The starting design is an 80-residue minibinder that lays two helices against a bacterial purine nucleoside phosphorylase.

Target sequence: MKRLLVSACLLGQPVRYDGESNANKVNQLAEQLRQWQQQGRIIAVCPEVAGGLTTPRPAAEIQGGDGHDVLDGKAKVITNQGDEVTAEFTSGAEHALALAQKYQATAALLAARSPSCGTGRIYNGAFQRQLTEGDGVTVALLQRHGIQCFSPDDHAQLCEWMNQPD

Starting binder: SQQELAEAYDRYEAGHRQRFAEYLAQFQRMQQRIDASGGGERARLKREFKRYAAQYLEREDGFLQANIRENEEIMRRMAQ

Computed backbone of the complex, before any changes:
């Protein structure tokens, strides 16, 4: 059976930067996620917490590019208070990858738009809630290792993936 | 049975929630100490917390492995 790496906030854990969860972003998947959890198919991770950040914490955005640029040393993750948290985001991404590899999860369901988990769209670093094209740090690292990244908007494709034989 | 699977996961999930709450409380206390410190003491506290965080993650992985093993046993019995 296929296993899935899932952002902990989508599973109801209060690990967002503001101390909330994102369970409401996956309402259409709630019953399915519960069944996959009971079957041992879900590996939960919060890359920001795993990278050493607390809950709650200052909001952060990537400056100078996207998550690929952060991994290449060309961009930084900066909080809305001006503190650099690049190392924490990178460490959390590495932890997420290690879990995916250990449990042979070749796909991930990640929260949208965050500097760690944004898939295709992220905030642009101006702290004005403006989106731009790009991937978060964790998404970039997982993609570089062949892991298919889904956002909550991809629920039909995710279900199709999870129902394929392994 | 499906009820066994649900109950096994519920025990795991409740344990996880309890241990995460304890971890977060300790993290917040350590962060306050770090914020109030400087120089070598700050660096030492950051290293201490990094070890604590790594131990937490390792222990949580152990609980996850145990839950997966229990789940597989239940499903094996259901398939006989």
């Amino acid at each position: 059976m296929k296993r899935l790496l899932v952002s902990a906030c989508l599973l109801g854990q209060p690990v967002r930067y503001d101390g909330e969860s994102n369970a409401n972003k996956v309402n259409q998947l709630a019953e399915q996620l519960r069944q996959w959890q009971q079957q041992g198919r879900i590996i939960a991770v919060c890359p920001e917490v795993a990278g050493g950040l607390t809950t709650p914490r200052p909001a952060a955005e990537i400056q100078g590019g996207d998550g690929h640029d952060v991994l290449d040393g060309k961009a930084k993750v900066i909080t809305n208070q001006g503190d650099e948290v690049t190392a924490e985001f990178t460490s959390g991404a590495e932890h997420a990858l290690a879990l995916a590899q250990k449990y042979q999860a070749t796909a991930a369901l990640l929260a949208a738009r965050s500097p760690s988990c944004g898939t295709g769209r992220i905030y642009n670093g101006a702290f004005q809630r403006q989106l731009t094209e790009g991937d978060g740090v964790t998404v970039a690292l997982l993609q570089r290792h062949g892991i298919q990244c889904f956002s909550p908007d991809d629920h039909a494709q995710l279900c199709e993936w999870m129902n394929q034989p392994d | 049975s499906q009820q066994e699977l649900a109950e096994a996961y519920d025990r795991y999930e409740a344990g996880h929630r309890q241990r995460f709450a304890e971890y977060l409380a300790q993290f917040q206390r350590m962060q306050q100490r770090i914020d109030a410190s400087g120089g070598g003491e700050r660096a030492r506290l950051k290293r201490e917390f990094k070890r604590y965080a790594a131990q937490y993650l390792e222990r949580e992985d152990g609980f996850l492995q145990a839950n997966i093993r229990e789940n597989e046993e239940i499903m094996r019995r259901m398939a006989q």

The binder's first helix runs from target Gln37 and Gln38 to the loop around Thr55. Its second passes target His95, Lys102 and Tyr103 and reaches Arg3. All structures here, and all gains, losses and ties in binding, are computed rather than measured. Each trial edits the incumbent, the best binder so far.

## Trial 1: Tyr9

Problem: Binder Tyr9, on the first helix, rests against target Gln37 and Gln38 and hydrogen-bonds to Gln37. Might changing Tyr9 to Glu weaken binding?

Solution: Yes, far poorer binding is expected. No reliable pose emerges, perhaps because a charged side chain cannot replace the ring's broad packing surface.

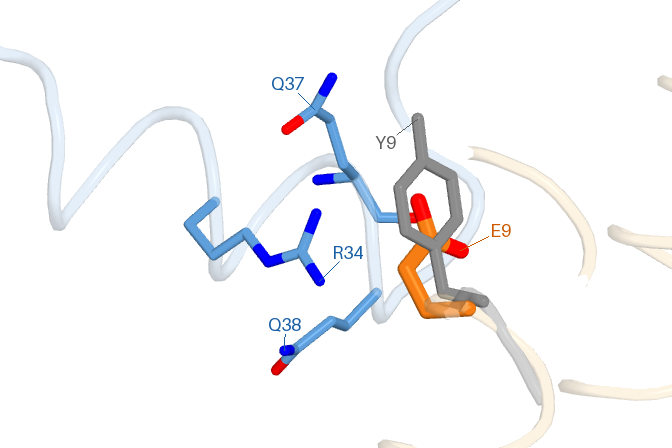
Tyr9 to Glu overlaid on the earlier pose, with the old side chain gray, the new one orange and target Arg34, Gln37 and Gln38 blue. Only one of the repeated predictions is pictured each time, with dashes for its possible hydrogen bonds; the text follows the consensus of the predictions, so the two can differ.

## Trial 2: Leu57 and Ile68

Problem: On the second helix, Leu57 contacts target Ala50 and His95, while Ile68 contacts target Arg3 and Tyr103. Does changing Leu57 to His and Ile68 to Asn reduce affinity?

Solution: Yes, predicted affinity falls sharply. The pose shifts, with His57 meeting target Val49, Thr54 and Thr55, and Asn68 hydrogen-bonding to the target's Ala44 backbone. Lost hydrophobic packing may be responsible, though neither edit is isolated.

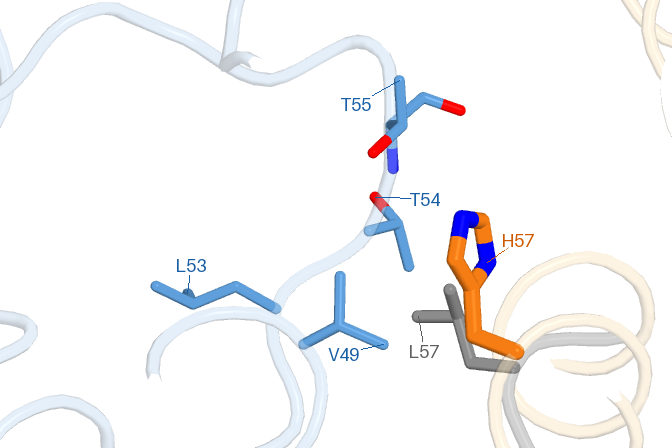
Leu57 to His near target Val49, Leu53, Thr54 and Thr55, with the old binder overlaid on the variant's pose.

## Trial 3: Asn71

Problem: Binder Asn71, on the second helix, hydrogen-bonds to the backbone of target Gln38. Does the Asn71 to His variant lose or gain affinity?

Solution: It is predicted to lose a great deal. His71 presses against target Gln39 and Gly40, bonding to the Gln39 backbone, while binder Asp61 loses its packing against target Tyr103. The ring may be too bulky here.

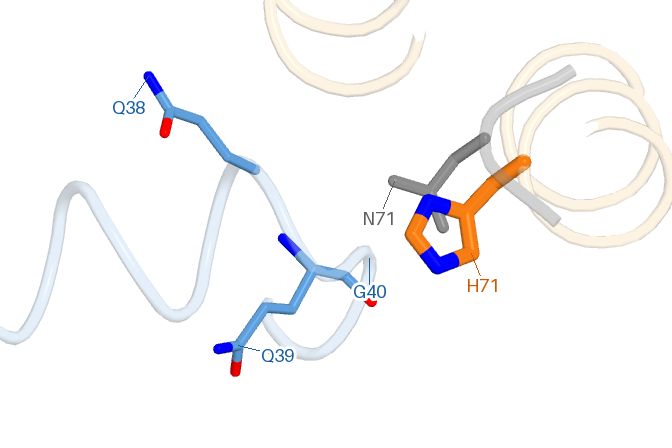
Asn71 to His beside target Gln38, Gln39 and Gly40.

## Trial 4: Glu13

Problem: Glu13, on the first helix, has no lasting target contact. What happens to binding with Glu13 to Asp?

Solution: Predicted binding stays level, so the edit is dropped. Binder Met75 picks up target Met1, but Asp13 finds no steady partner either, which probably explains the tie.

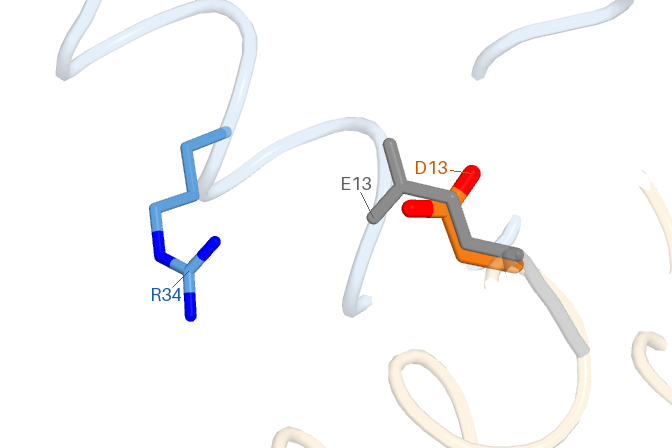
Glu13 to Asp near target Arg34.

## Trial 5: Asn71

Problem: The incumbent still has Asn71 bonded to the target's Gln38 backbone. Might the Asn71 to Ala variant bind more poorly?

Solution: No, it is expected to bind better, and it becomes the incumbent. Ala71 only grazes target Gln38, Gln39 and Gly40, but binder Leu5, Ile68 and Met75 gain contacts with target Gln38, Gly40 and Met1, respectively. A small, helix-friendly residue may let its neighbors settle in where histidine could not.

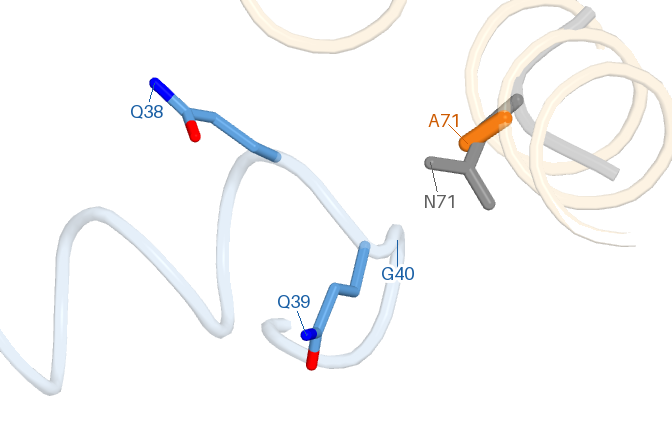
Asn71 to Ala beside target Gln38, Gln39 and Gly40.

## Trial 6: Leu5 and Asp61

Problem: Binder Leu5 touches target Gln38. On the second helix, Asp61 forms a salt bridge with target Lys102 and a hydrogen bond with Tyr103. Does changing Leu5 to Ser and Asp61 to Glu reduce affinity?

Solution: Yes, computed affinity drops. Ser5 hardly reaches Gln38, and Glu61 keeps the salt bridge but loses the hydrogen bond. Binder Tyr9 and Glu13 also lose contacts with target Arg34. The longer acid, the smaller serine or both could be responsible.

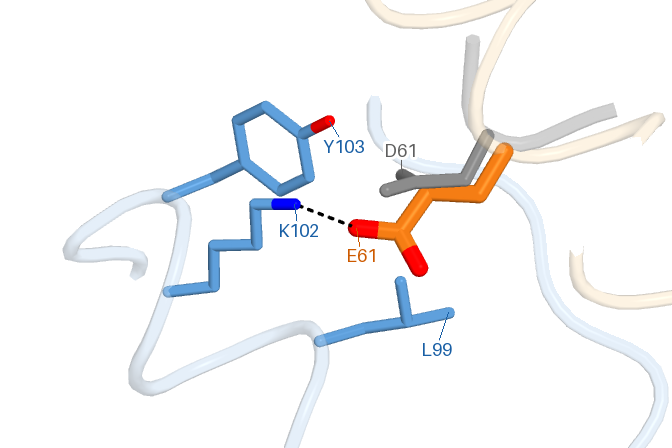
Asp61 to Glu beside target Leu99, Lys102 and Tyr103.

## Trial 7: Ala6 and Leu24

Problem: On the first helix, Ala6 brushes target Gln38 and Leu24 leans on target Thr55. Is affinity lost or gained with Ala6 to Ser and Leu24 to Thr?

Solution: Neither, by prediction, and the incumbent stays. Binder Ser6 and Gln2 hydrogen-bond to Gln38, while Thr24 scarcely meets Thr55. The new bonds may offset the lost packing.

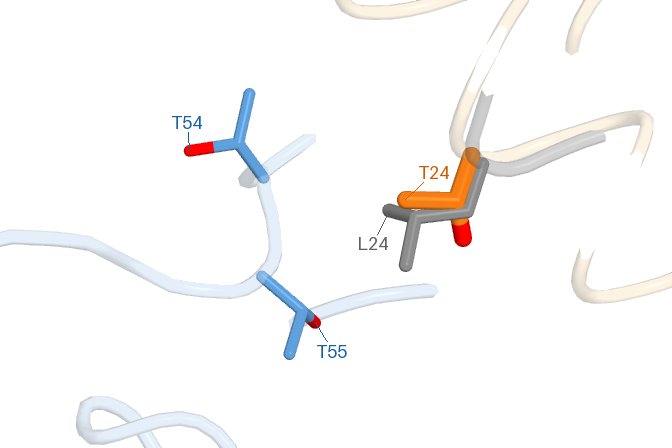
Leu24 to Thr beside target Thr54 and Thr55.

## Trial 8: Gln65

Problem: Gln65, on the second helix, lies against target Tyr103. What happens when the binder carries Gln65 to Glu?

Solution: Modelled binding holds level, and the edit is set aside. Glu65 trades that contact for a salt bridge with target Lys102, which may add little because binder Asp61 already pairs with that lysine.

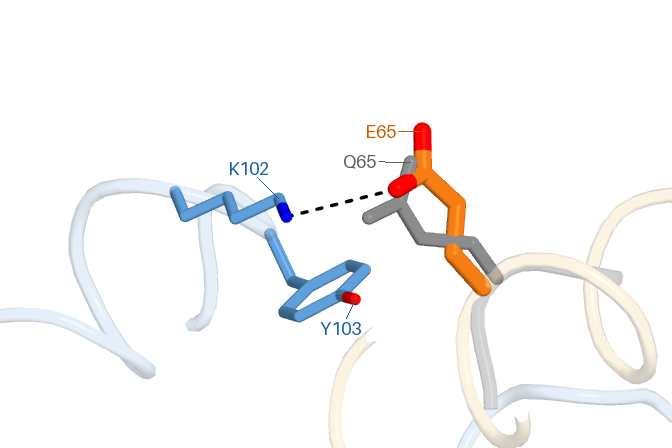
Gln65 to Glu beside target Lys102 and Tyr103.

## Trial 9: Asp61 and Gln65

Problem: Binder Asp61 engages target Lys102 and Tyr103, and binder Gln65 touches the same tyrosine. Might Asp61 to Val with Gln65 to Thr weaken binding?

Solution: Yes, much weaker binding is expected, with no dependable pose. Valine cannot make aspartate's polar bonds, and both new residues are beta-branched, which helices tend to disfavor. Either effect could contribute.

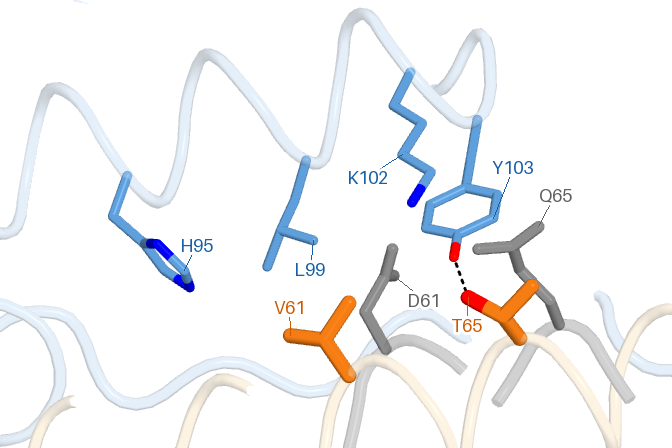
Asp61 to Val and Gln65 to Thr near target His95, Leu99, Lys102 and Tyr103.

## Trial 10: Asp61

Problem: Binder Asp61 bonds to both Lys102 and Tyr103 on a target helix. Does Asp61 to Ser alone reduce affinity?

Solution: Yes, the predicted loss is large, and the binder cannot be placed with confidence. Serine is polar, but probably lacks the charge and reach to hold both partners.

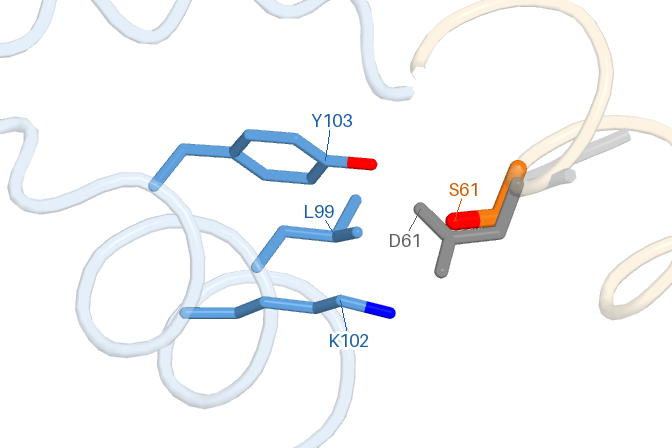
Asp61 to Ser overlaid on the earlier pose, near target Leu99, Lys102 and Tyr103.

## Trial 11: Leu24 and Leu57

Problem: Binder Leu24 meets target Thr55, and binder Leu57 meets target Ala50 and His95. Does Leu24 to Met with Leu57 to Ala lose or gain affinity?

Solution: Neither is predicted, so both leucines stay. Met24 adds target Val49, while Ala57 makes no persistent contact. Either methionine compensates, or Leu57's packing matters little.

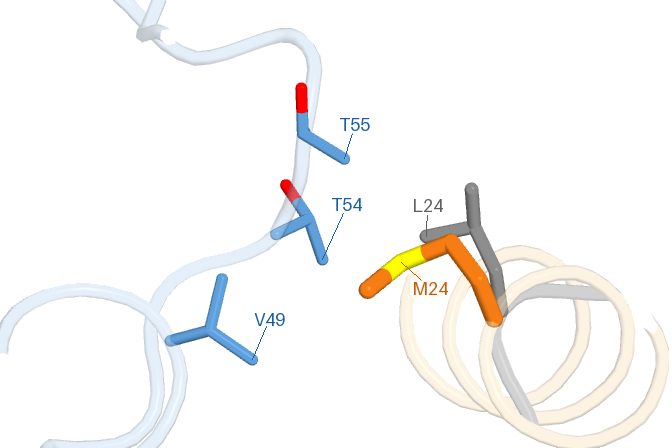
Leu24 to Met beside target Val49, Thr54 and Thr55.

## Trial 12: Gln65 and Met75

Problem: Binder Gln65 touches target Tyr103, and Met75, near the second helix's end, touches target Met1 and Gln39. What happens with Gln65 to Glu and Met75 to Leu?

Solution: Binding is expected to stay level, and neither edit is kept. Glu65 again pairs with target Lys102, and Leu75 retains only Gln39, suggesting that the Met1 contact is dispensable.

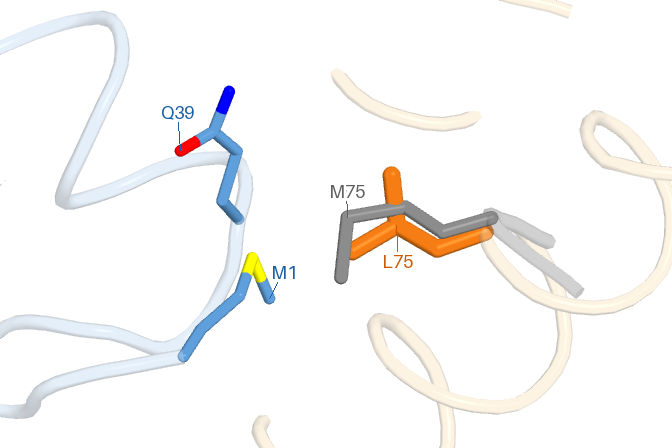
Met75 to Leu beside target Met1 and Gln39.

## Trial 13: Asp61

Problem: Binder Asp61 presents a negative charge to target Lys102 and Tyr103. Might the Asp61 to Arg variant bind more poorly?

Solution: Yes, far poorer binding is predicted, with no convincing pose. Arginine probably repels the lysine and, like serine and valine, cannot supply the salt bridge.

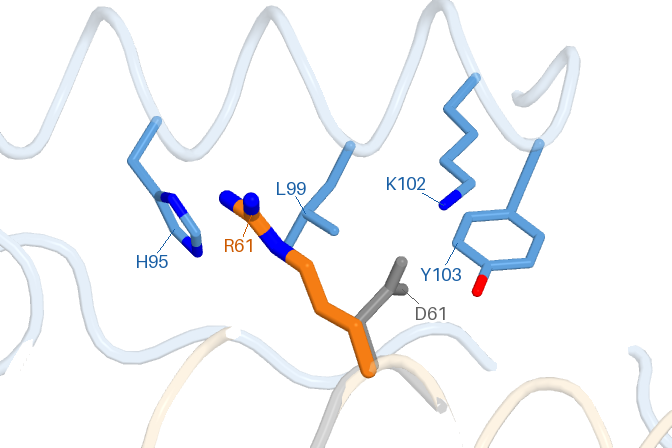
Asp61 to Arg overlaid on the earlier pose, near target His95, Leu99, Lys102 and Tyr103.

## Trial 14: His16

Problem: In the incumbent, His16 on the first helix only skims target Gln13. Does His16 to Leu reduce affinity?

Solution: No, computed affinity is about the same, and histidine stays. Leu16 touches Gln13 just as lightly, so this contact seems to contribute little.

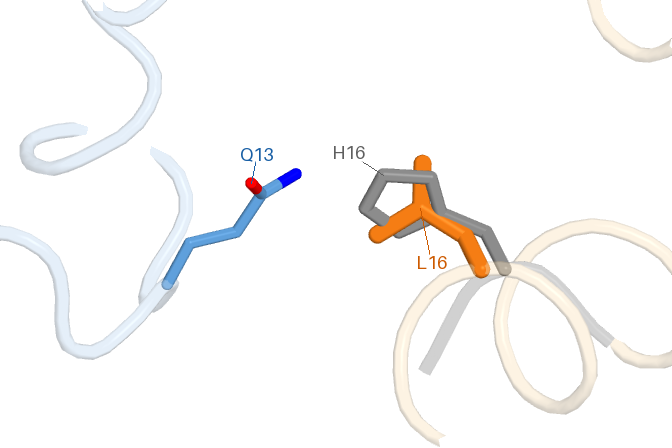
His16 to Leu beside target Gln13.

## Trial 15: Leu24 and Phe27

Problem: On the first helix, Leu24 contacts target Thr55, and Phe27 covers the target loop at Gly52, Leu53 and Thr54. Is affinity lost or gained with Leu24 to Asn and Phe27 to Ala?

Solution: A gain is predicted, making this the incumbent. Asn24 still touches Thr55 and now hydrogen-bonds to its backbone. Ala27 hardly reaches Thr54, but binder Gln31 and Phe49 gain contacts with target Thr54 and Gly52, respectively. The new bond, the room left by the ring or both may help.

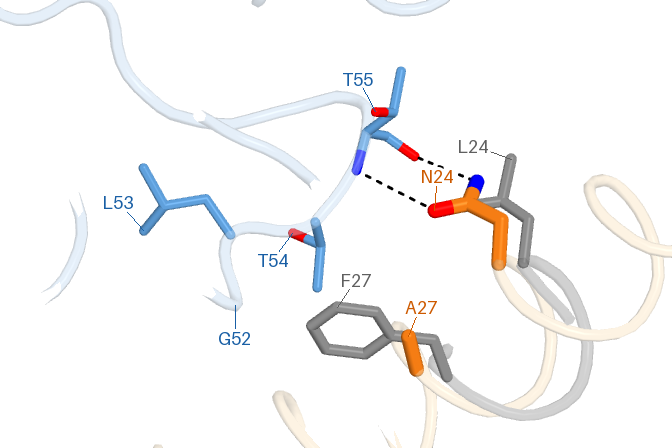
Phe27 to Ala and Leu24 to Asn along target Gly52, Leu53, Thr54 and Thr55.

## Trial 16: Tyr9 and Met75

Problem: Binder Tyr9 sits against target Arg34, Gln37 and Gln38, hydrogen-bonding to Gln37. Binder Met75 touches target Met1 and Gln39. What happens with Tyr9 to Phe and Met75 to Arg?

Solution: Predicted binding stays level, and the incumbent stands. Phe9 keeps packing against both glutamines, while Arg75 keeps methionine's partners and bonds to the Gln39 backbone. The ring at position 9 probably matters more than the hydroxyl, though Arg75 could mask a loss.

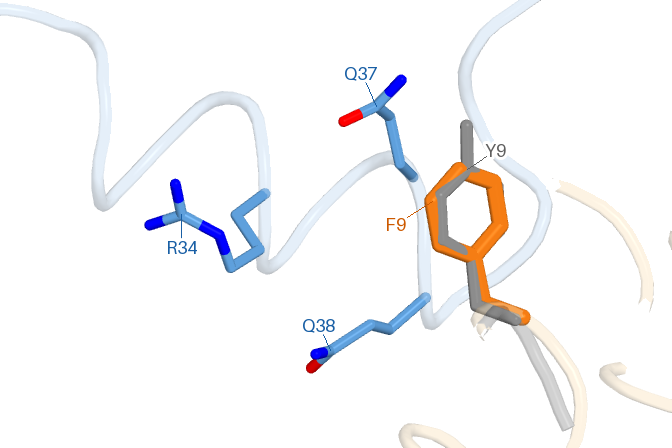
Tyr9 to Phe beside target Arg34, Gln37 and Gln38.

## Trial 17: Ile68

Problem: Binder Ile68 nestles against target Gly40 and Tyr103. Does Ile68 to Leu reduce affinity?

Solution: No, modelled affinity is similar, and isoleucine stays. Leu68 keeps both partners, as might be expected of a similar hydrophobic residue. Elsewhere, binder Leu5 gains target Gln39, and binder Glu72 loses its salt bridge with target Arg3.

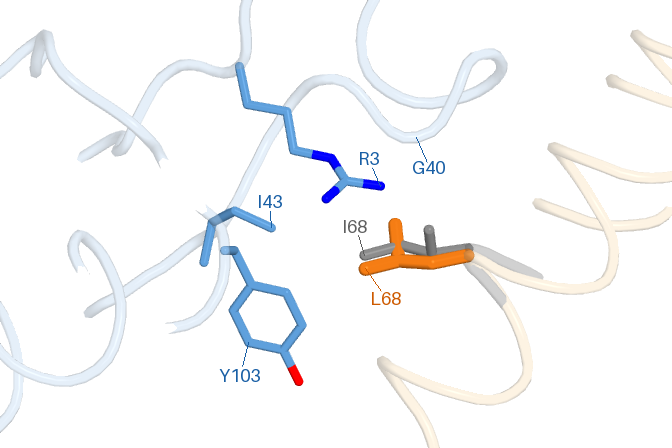
Ile68 to Leu among target Arg3, Gly40, Ile43 and Tyr103.

## What the target wants

The best design comes from trial 15 and carries Leu24 to Asn, Phe27 to Ala and Asn71 to Ala. It is predicted to bind far better than the start, with a confidently modelled interface.

Final binder: SQQELAEAYDRYEAGHRQRFAEYNAQAQRMQQRIDASGGGERARLKREFKRYAAQYLEREDGFLQANIREAEEIMRRMAQ

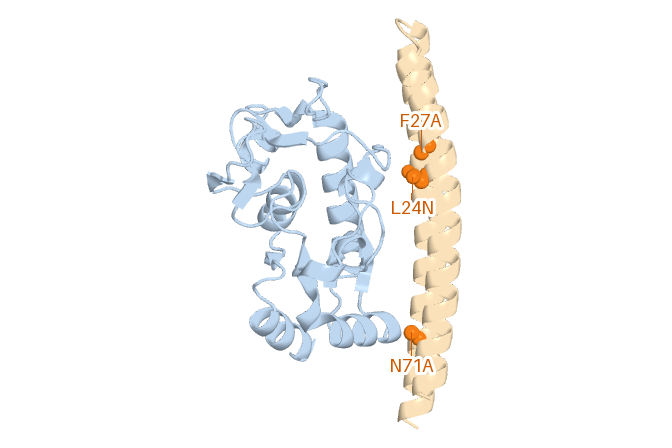
The final complex, with the target pale blue, the binder pale orange and side chains that differ from the start as orange spheres.

The predictions favor aspartate at binder position 61, facing target Lys102 and Tyr103, and an aromatic ring at position 9, against target Gln37 and Gln38. They favor a small residue at 71 and accept either isoleucine or leucine at 68. Along the target loop from Gly52 to Thr55, they prefer a backbone-bonding asparagine at binder position 24 paired with alanine at 27. Binder positions 13, 16, 65 and 75 each tolerate some change.

The same predictions argue against removing or reversing the charge at 61, placing an acid at 9, adding bulk at 71, or making 57 and 68 polar together.